# Binding a loop-rich surface of a DUF1853 family protein

This site on a DUF1853 family protein poses a mixed chemical problem. Aromatic rings and prolines, many of them in loops, lie beside amide and acidic groups, so a binder has to cover nonpolar surface without leaving polar atoms unpaired. Every structure and binding effect described here is computed rather than measured.

Target sequence: MMESQLRFLHWILHSPSLFELKPPFAQLQPLDVSLPSALPPYQGNKRLGFLYQHLCSTLFQNTKTIDFVEEELQLKDHQRTLGAIDFMLRNTAESNYQHWEVAIKFYLLCDGLWYGPNAKDRLDKKLHHMLNHQLKMSSNEAFLATHPQYRNCSEHLLMQGRLYINPFLDQVIPQECLGYSLNALVIKGYWCFAHQWAQIPEPLYALEKHDWAVGTSEFDTPIQEPQDRFVHAQSKSGQFWFIVPDNWPHNGM

Starting minibinder: MVNIIFEKEEFKDYTEEELKEVREKRYENLKRFFEQVGDEEMFEKMAEALDESLKKALRELFGL

This is the structural model for those sequences.
């Protein structure tokens, strides 16, 4: 739905980074974006990460001071594919190119680590990969041999989403991940195991994937009982919750 | 671990005083957690649910 995509686009523009802003961590404010009143229908892959990258592209292309955008730059070194750069931009306020990598992630604190709904998806692993592989592709000499104009581009990492903590566990909330300071403003969700379900003191309404970032204003039937699956939900007061299977995060090592 | 529900089978061998001591420990854990988070509204909701669960357990185990 076009209205839903506009709300998500607005969320991306205004949401803080998962990490405190020090290079390479970035956010989109204060970019001078001319938000359209309508968006063309999105016809690509409906998975949240693909829609997110599409909307990031839309924001960059509607930013007055960005006069160049190149997406998904493929990199090869002889017989090996090195990967793809999400965005290469040029900001008219600066004389160099900007390499941007973007990600939207929802992580739950368990046993001192931040896990995604897929437990193999951990914040520490994702961050390490983004910093040491993805952002380094634009300084790789094989890439620069065919793209010399991008030498000395600045590196930018846009990581957005939400962090969730379990009020029914005795946990210490980490202030850092791999030595980088987490942004406390994004620790805004709660989660619990399915067996803890009865302890949630408010009605919850299940969220479709496209509502994970923004939430919903439509509250039909509250969740009656937990499922043996990962459920993202919201209360009428706007509080986000995950309810997760009891064997998570270890249910498929 | 903080559990705000008092299950009858878990506490069938506890005295009333021991059950109330469990409530105090659970309350202090909730208080500490939500002070760290800064979410007084959720703390109040959970503390109320904790006490409702204790009241139910006292009736079921001790006729109180």
């Amino acid at each position: 739905m076009m209205e839903s995509q506009l709300r998500f686009l607005h969320w991306i523009l205004h949401s803080p980074s998962l990490f405190e802003l020090k290079p390479p961590f970035a956010q989109l404010q204060p970019l001078d974006v001319s938000l359209p009143s309508a968006l063309p229908p999105y016809q690509g892959n409906k998975r949240l990460g693909f829609l997110y990258q599409h909307l990031c592209s839309t924001l960059f292309q509607n930013t007055k001071t960005i006069d160049f955008v190149e997406e998904e730059l493929q990199l090869k070194d002889h017989q090996r594919t090195l990967g793809a750069i999400d965005f290469m931009l040029r900001n008219t306020a600066e004389s160099n190119y900007q390499h941007w990598e973007v990600a939207i992630k929802f992580y739950l604190l368990c046993d001192g680590l931040w896990y995604g709904p897929n437990a193999k998806d951990r914040l520490d692993k994702k961050l390490h990969h983004m910093l040491n592989h993805q952002l380094k592709m634009s300084s790789n000499e094989a890439f620069l041999a065919t793209h010399p104009q991008y030498r000395n581009c600045s590196e930018h990492l846009l990581m957005q989403g939400r962090l969730y903590i379990n009020p029914f566990l005795d946990q210490v909330i980490p202030q850092e991940c791999l030595g980088y300071s987490l942004n406390a403003l994004v620790i805004k969700g709660y989660w619990c195991f399915a067996h803890q379900w009865a302890q949630i003191p408010e009605p919850l309404y299940a969220l479709e994937k496209h509502d994970w970032a923004v939430g919903t204003s439509e509250f039909d039937t509250p969740i009656q009982e937990p499922q043996d699956r990962f459920v993202h939900a919201q209360s009428k007061s706007g509080q986000f919750w995950f309810i997760v299977p009891d064997n998570w995060p270890h249910n498929g090592m | 671990m903080v559990n705000i529900i008092f299950e009858k089978e878990e506490f069938k061998d506890y005295t009333e005083e021991e059950l109330k001591e469990v409530r105090e420990k659970r309350y202090e854990n909730l208080k500490r957690f939500f002070e760290q988070v800064g979410d007084e509204e959720m703390f109040e909701k959970m503390a109320e649910a904790l006490d409702e669960s204790l009241k139910k357990a006292l009736r079921e185990l001790f006729g109180l």

The binder has 64 residues, and every target residue named here is numbered above 100. Each variant is built on the template, meaning the best design so far, and compared with it.

## The helical face and the N-terminal loop

Once L30->F, F33->Y and M42->F are combined, binding is expected to decrease sharply. In the template's first helix, L30 grazes the target's P167, while F33 rests against I165, N166, P167 and Y190. M42, in the second helix, lies among Y190, P201 and W241. The variant has no reliable bound structure. Each substitution adds bulk, so crowding is plausible, but none can be singled out.

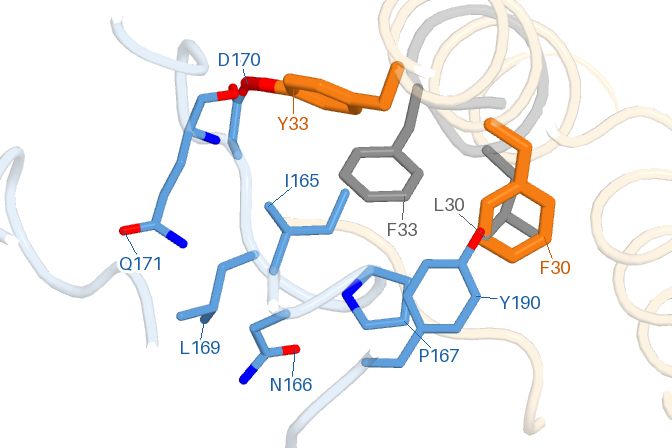
F33->Y and L30->F near I165, P167 and Y190, with old side chains gray, new ones orange and target residues blue. Each close-up shows one of several predicted models, with close polar atoms joined by dashes; the discussion ignores those that don't recur across predictions.

In silico, I4->F with F34->Y should lower affinity greatly. I4, in the N-terminal loop, lies against the target's Q199 and hydrogen-bonds to it through the backbone, while F34 covers P167 and Y190. Neither replacement holds a steady contact. The binder shifts, gaining a hydrogen bond from N29 to the F168 backbone, but I5 leaves Q199 and F33 leaves I165 and N166.

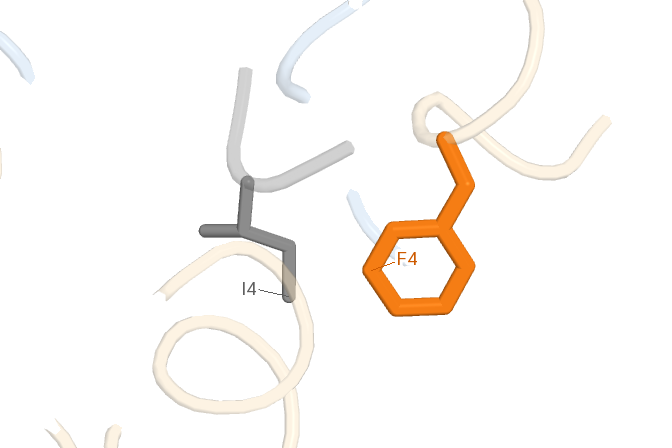
I4->F, with the old binder laid onto the new pose and no target residue near enough to draw.

Predicted binding after M42->K deteriorates severely, and the binder can no longer be placed with confidence. Lysine is long and flexible like methionine, but its charge is probably costly to bury among the target's Y190, P201 and W241.

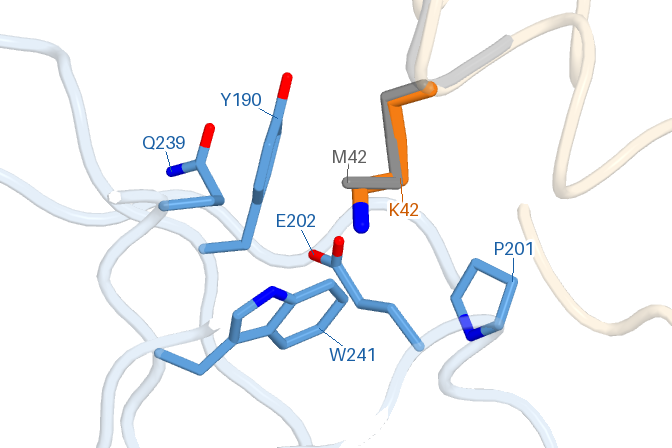
M42->K laid onto the earlier pose, near Y190, P201 and W241.

Carrying I4->L, I5->K and K45->L, the modelled complex appears far less stable than the template. Both isoleucines originally touch Q199, and K45 lies across P201 to form a salt bridge with E202. Leucine cannot make that bridge, although with no dependable pose the loop substitutions remain suspects too.

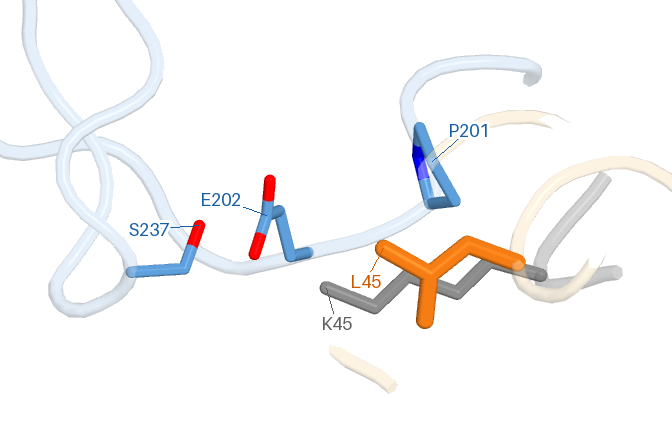
K45->L near the target's P201, E202 and S237.

With I4->T and D39->E, binding is expected to fall steeply, and no clear binding mode emerges. D39, between the helices, hydrogen-bonds to the target's Y190 in the template. The longer glutamate may misplace that carboxylate, and threonine offers Q199 less nonpolar surface than isoleucine does.

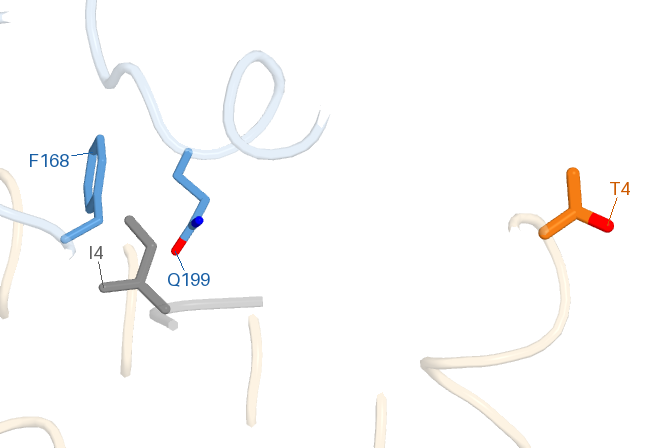
I4->T laid onto the earlier pose, near F168 and Q199.

## The rim of the interface

In silico, E44->K should raise affinity, and this variant becomes the template. Neither side chain at this second-helix position touches the target steadily, and F34 loses its contact with P167, so the contacts do not explain the gain. Reversing a charge on an acidic binder might ease longer-range repulsion.

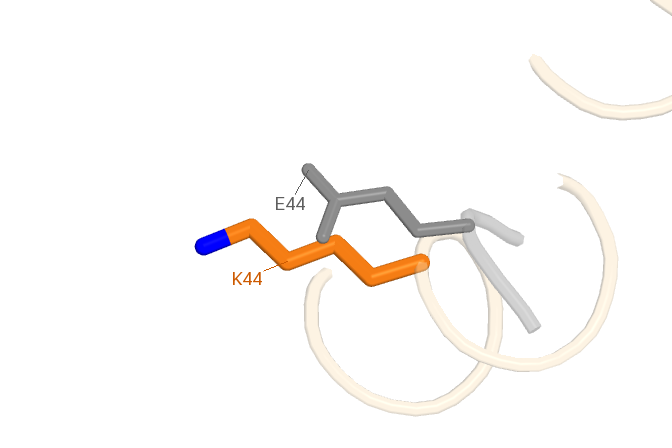
E44->K, with no target residue near enough to draw.

Modelled binding after M1->A and F34->Y becomes much weaker. M1 lies against the target's F168 and L169, contacts that alanine does not keep, whereas Y34 still meets Y190. Lost hydrophobic cover at the terminus is the visible explanation, though the added hydroxyl at 34 may also carry a cost.

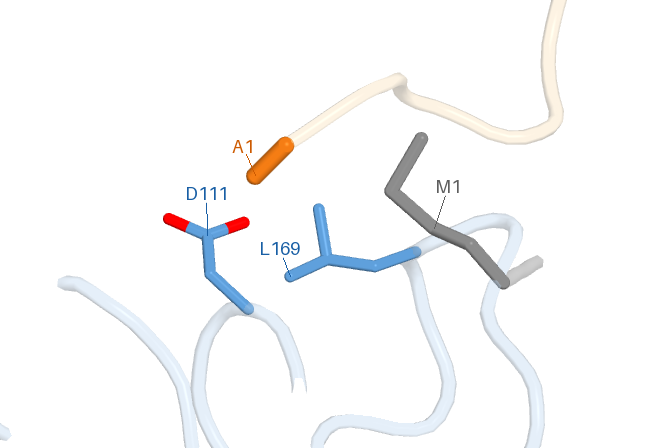
M1->A near D111 and L169, with the old binder laid onto the new pose.

Carrying L30->A and V37->A, the computed complex appears more stable, and both first-helix substitutions enter the template. Position 30 has no steady contact before or after, while position 37 trades packing against I165 for a light touch on Y190. Elsewhere, N3 gains a hydrogen bond to Q199 and F34 returns to P167. Smaller side chains may let the binder settle better, but their contributions cannot be separated.

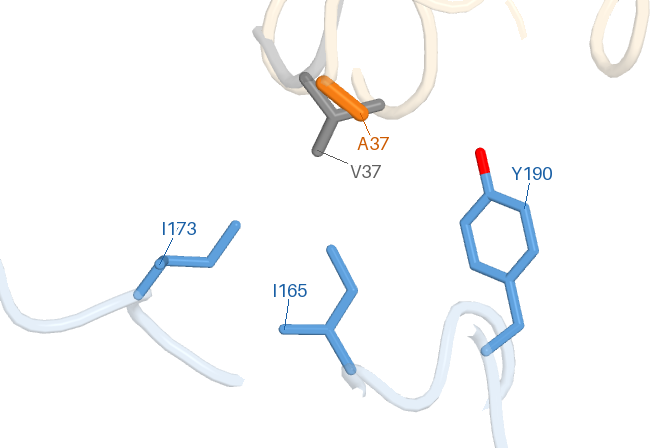
V37->A near the target's I165, I173 and Y190.

## Contacts around Q199 and Y190

Once I4->V, I5->V and A37->V are introduced, binding is expected to decrease. Position 4 loses its backbone hydrogen bond to Q199, and both shortened loop residues only skim the target, as does V37. V2 also loses its hold on P167 and F168. New contacts from E7 to A198, R26 to Q199 and F33 to N166 apparently do not make up for the loosened loop.

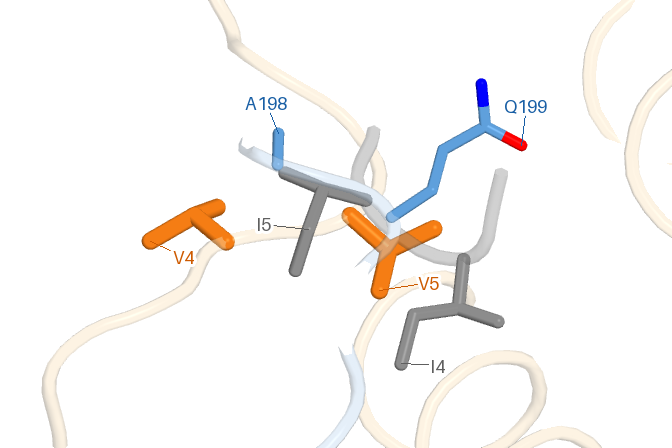
I4->V and I5->V near A198 and Q199, with the old binder laid onto the new pose.

In silico, N3->P with D39->E should cut affinity heavily. The template residues hydrogen-bond to Q199 and Y190 respectively, and the variant has no trustworthy pose. Proline removes the side-chain amide and restricts the loop backbone, while glutamate again lengthens the acidic side chain. Either could be responsible.

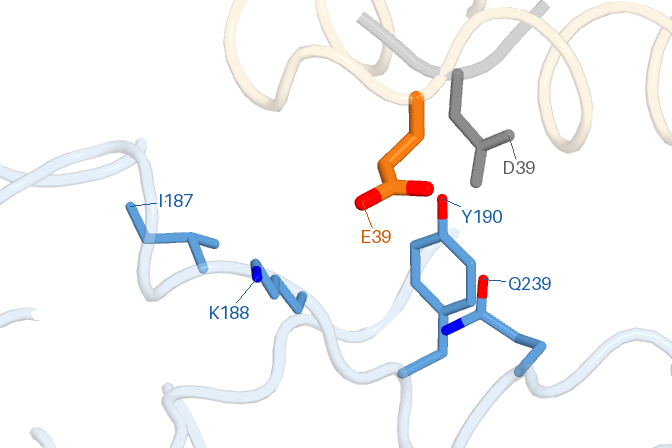
D39->E near the target's K188, Y190 and Q239.

Computed binding after F33->H worsens greatly, leaving the binder's position uncertain. F33 covers the target's I165 and P167 in the template. Histidine keeps a flat ring but is smaller and more polar, which suggests that this patch needs hydrophobic surface as well as ring shape.

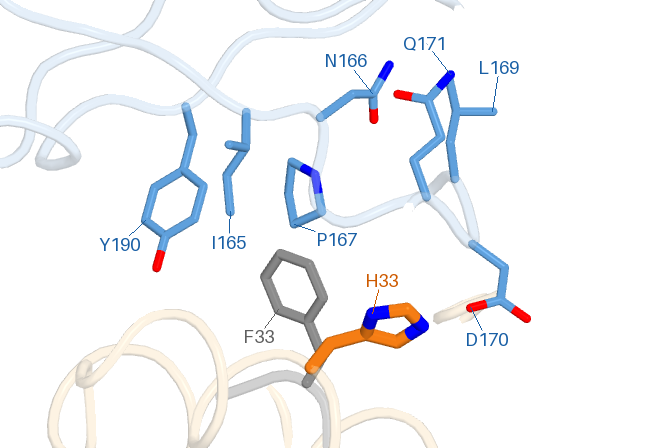
F33->H near the target's I165, P167 and Y190.

Carrying I5->V, R32->K and A37->V, the predicted complex appears more stable and becomes the template. V5 keeps the contacts with A198 and Q199, position 32 still has no steady partner, and the restored V37 brushes I165, I173 and Y190. F34 leaves P167. These contacts do not account for the gain. The same valines at 5 and 37 accompany I4->V in the weaker variant above, which points to position 4 as the problem there, although R32->K also differs.

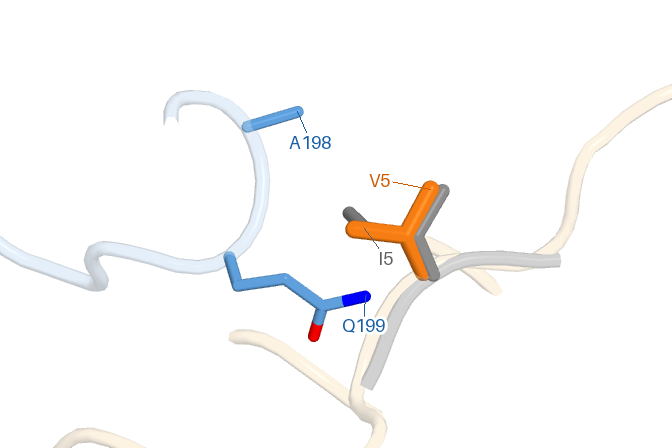
I5->V near the target's A198 and Q199.

## The edges at E202 and I173

With K45->R and A49->I in the second helix, binding is expected to drop far below the template's. Arginine retains the P201 contact and the E202 salt bridge but lacks lysine's hydrogen bond to S237. I49 meets P201 as alanine does, and N3 loses its bond to Q199. The larger side chains may displace the binder enough to disturb its polar contacts.

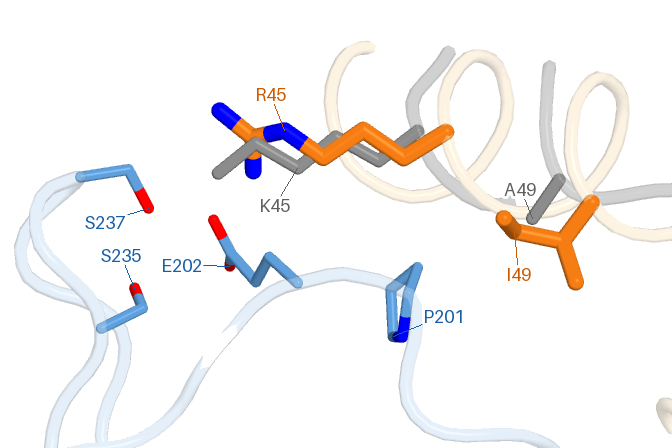
K45->R and A49->I near the target's P201, E202 and S237.

In silico, Q36->E with K56->E should reduce affinity drastically, and no convincing complex forms. In the template, Q36 only grazes I173 and K56 has no steady partner, so direct contacts explain little. Both substitutions make the binder more negative, which may be unfavorable near the target's D170 and E202.

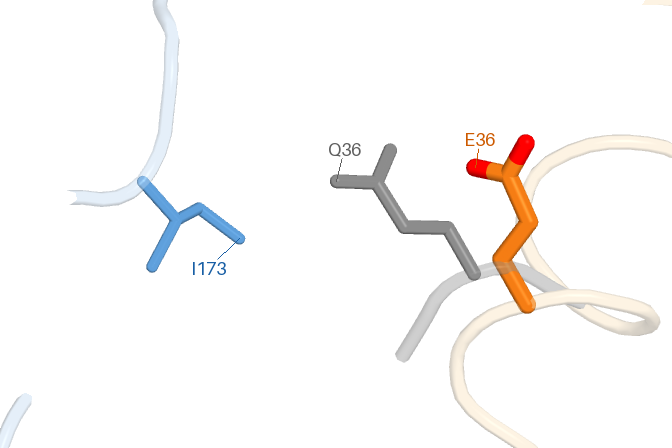
Q36->E laid onto the earlier pose, near I173.

Predicted binding after Q36->E and K45->R declines steeply, again without a reliable pose. The pair puts a charge beside the nonpolar I173 and replaces the lysine that reaches P201, E202 and S237. Each substitution occurs in another poor variant, but neither is tested alone.

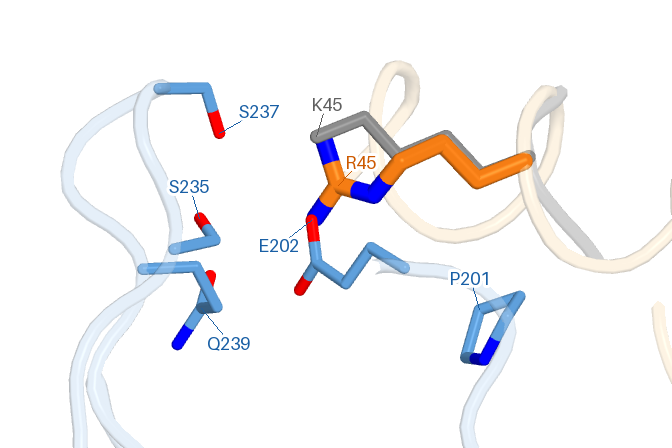
K45->R laid onto the earlier pose, near P201, E202 and S237.

## The aromatic patches at Y190 and F168

Carrying N3->K, F33->L and M42->I, the modelled complex appears much less stable and has no well-defined arrangement. The substitutions remove the amide that bonds to Q199, the ring over I165 and P167, and the flexible chain among Y190, P201, Q239 and W241. Branched side chains may fit these surfaces poorly despite being hydrophobic, but the effects are entangled.

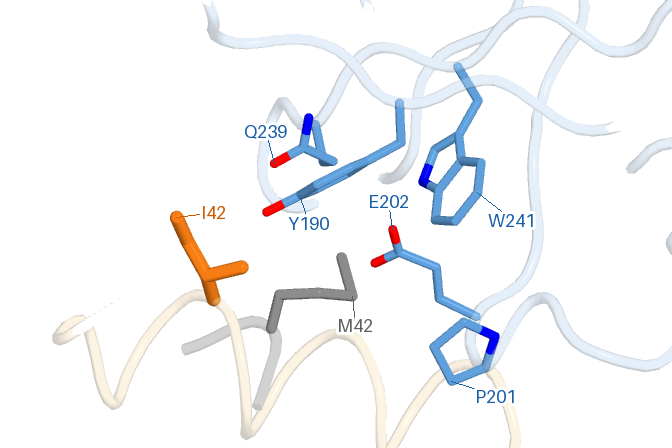
M42->I laid onto the earlier pose, near Y190, P201 and W241.

Once D39->V is made, binding is expected to decrease greatly, and the binder finds no dependable position. Valine's side chain cannot hydrogen-bond to the target's Y190, and it may also distort the turn between the helices. Together with the glutamate variants, this suggests that both polarity and length matter here.

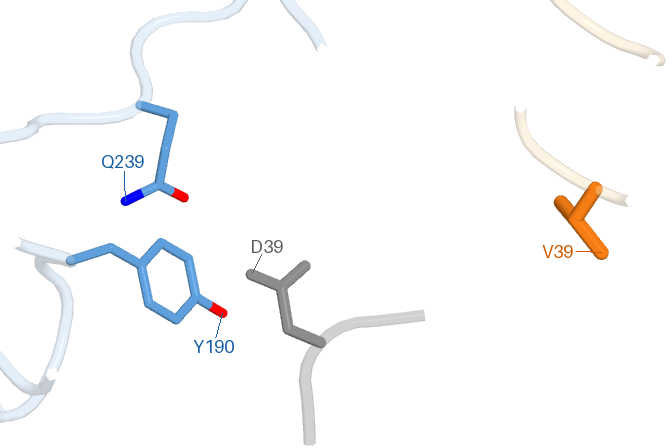
D39->V laid onto the earlier pose, near Y190 and Q239.

In silico, V2->N, I4->L and E41->K should lower affinity by a large margin. N2 still touches F168 but loses valine's packing and backbone hydrogen bond with P167. L4 keeps the backbone bond to Q199 while packing against F168 instead, and K41 gives up a slight contact with S237. M1 also leaves L169, N3 leaves Q199 and A49 leaves P201. Although F34 and M46 gain contact with P167, the disturbed loop probably costs more.

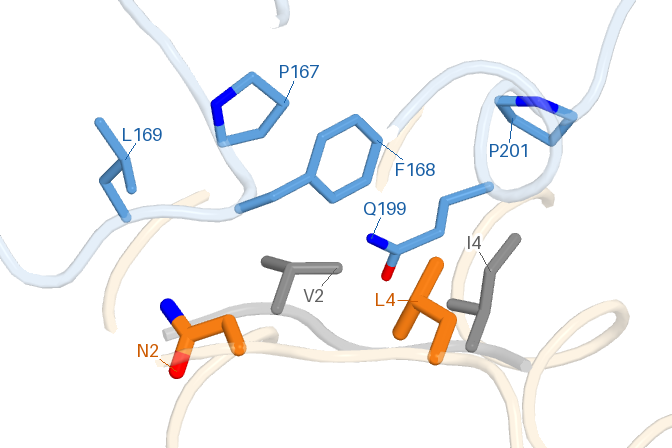
V2->N and I4->L near the target's P167, F168 and Q199.

## The whole interface

The best design carries I5->V, L30->A, R32->K and E44->K, with position 37 back at its original valine. It is predicted to bind far better than the starting design, with a confidently modelled interface.

Final sequence: MVNIVFEKEEFKDYTEEELKEVREKRYENAKKFFEQVGDEEMFKKMAEALDESLKKALRELFGL

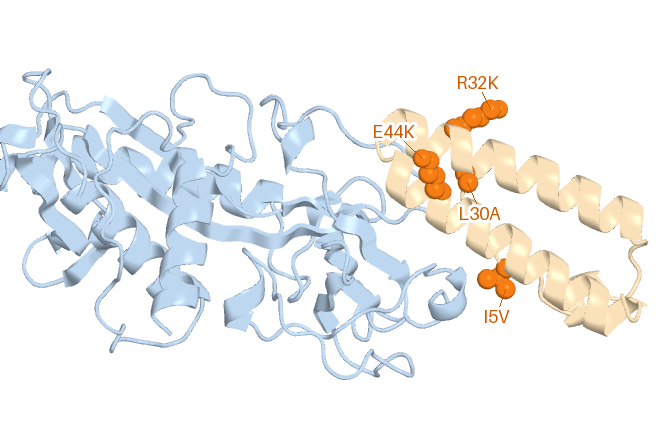
The final complex, with the target pale blue, the binder pale orange and side chains that differ from the start as orange spheres.

The predictions favor an N-terminal loop that combines hydrophobic cover with hydrogen bonds. M1 and V2 lie along the target's P167 to D170, N3 and the I4 backbone bond to Q199, and a branched nonpolar residue at 5 meets A198 and Q199. In the rest of the binder, they favor phenylalanine at 33 over I165 and P167, phenylalanine at 34 and a short carboxylate at 39 against Y190, and flexible methionines at 42 and 46 over P201 and W241. Lysine at 45 reaches both E202 and S237, with a small A49 beside P201.

They disfavor charge at 42, a polar ring at 33 and a nonpolar residue at 39. Less certainly, because the evidence comes from combined substitutions, they also disfavor replacing I4, adding bulk to the contact face and adding negative charge. The predicted gains come from substitutions at or beyond the rim that leave the central side chains intact.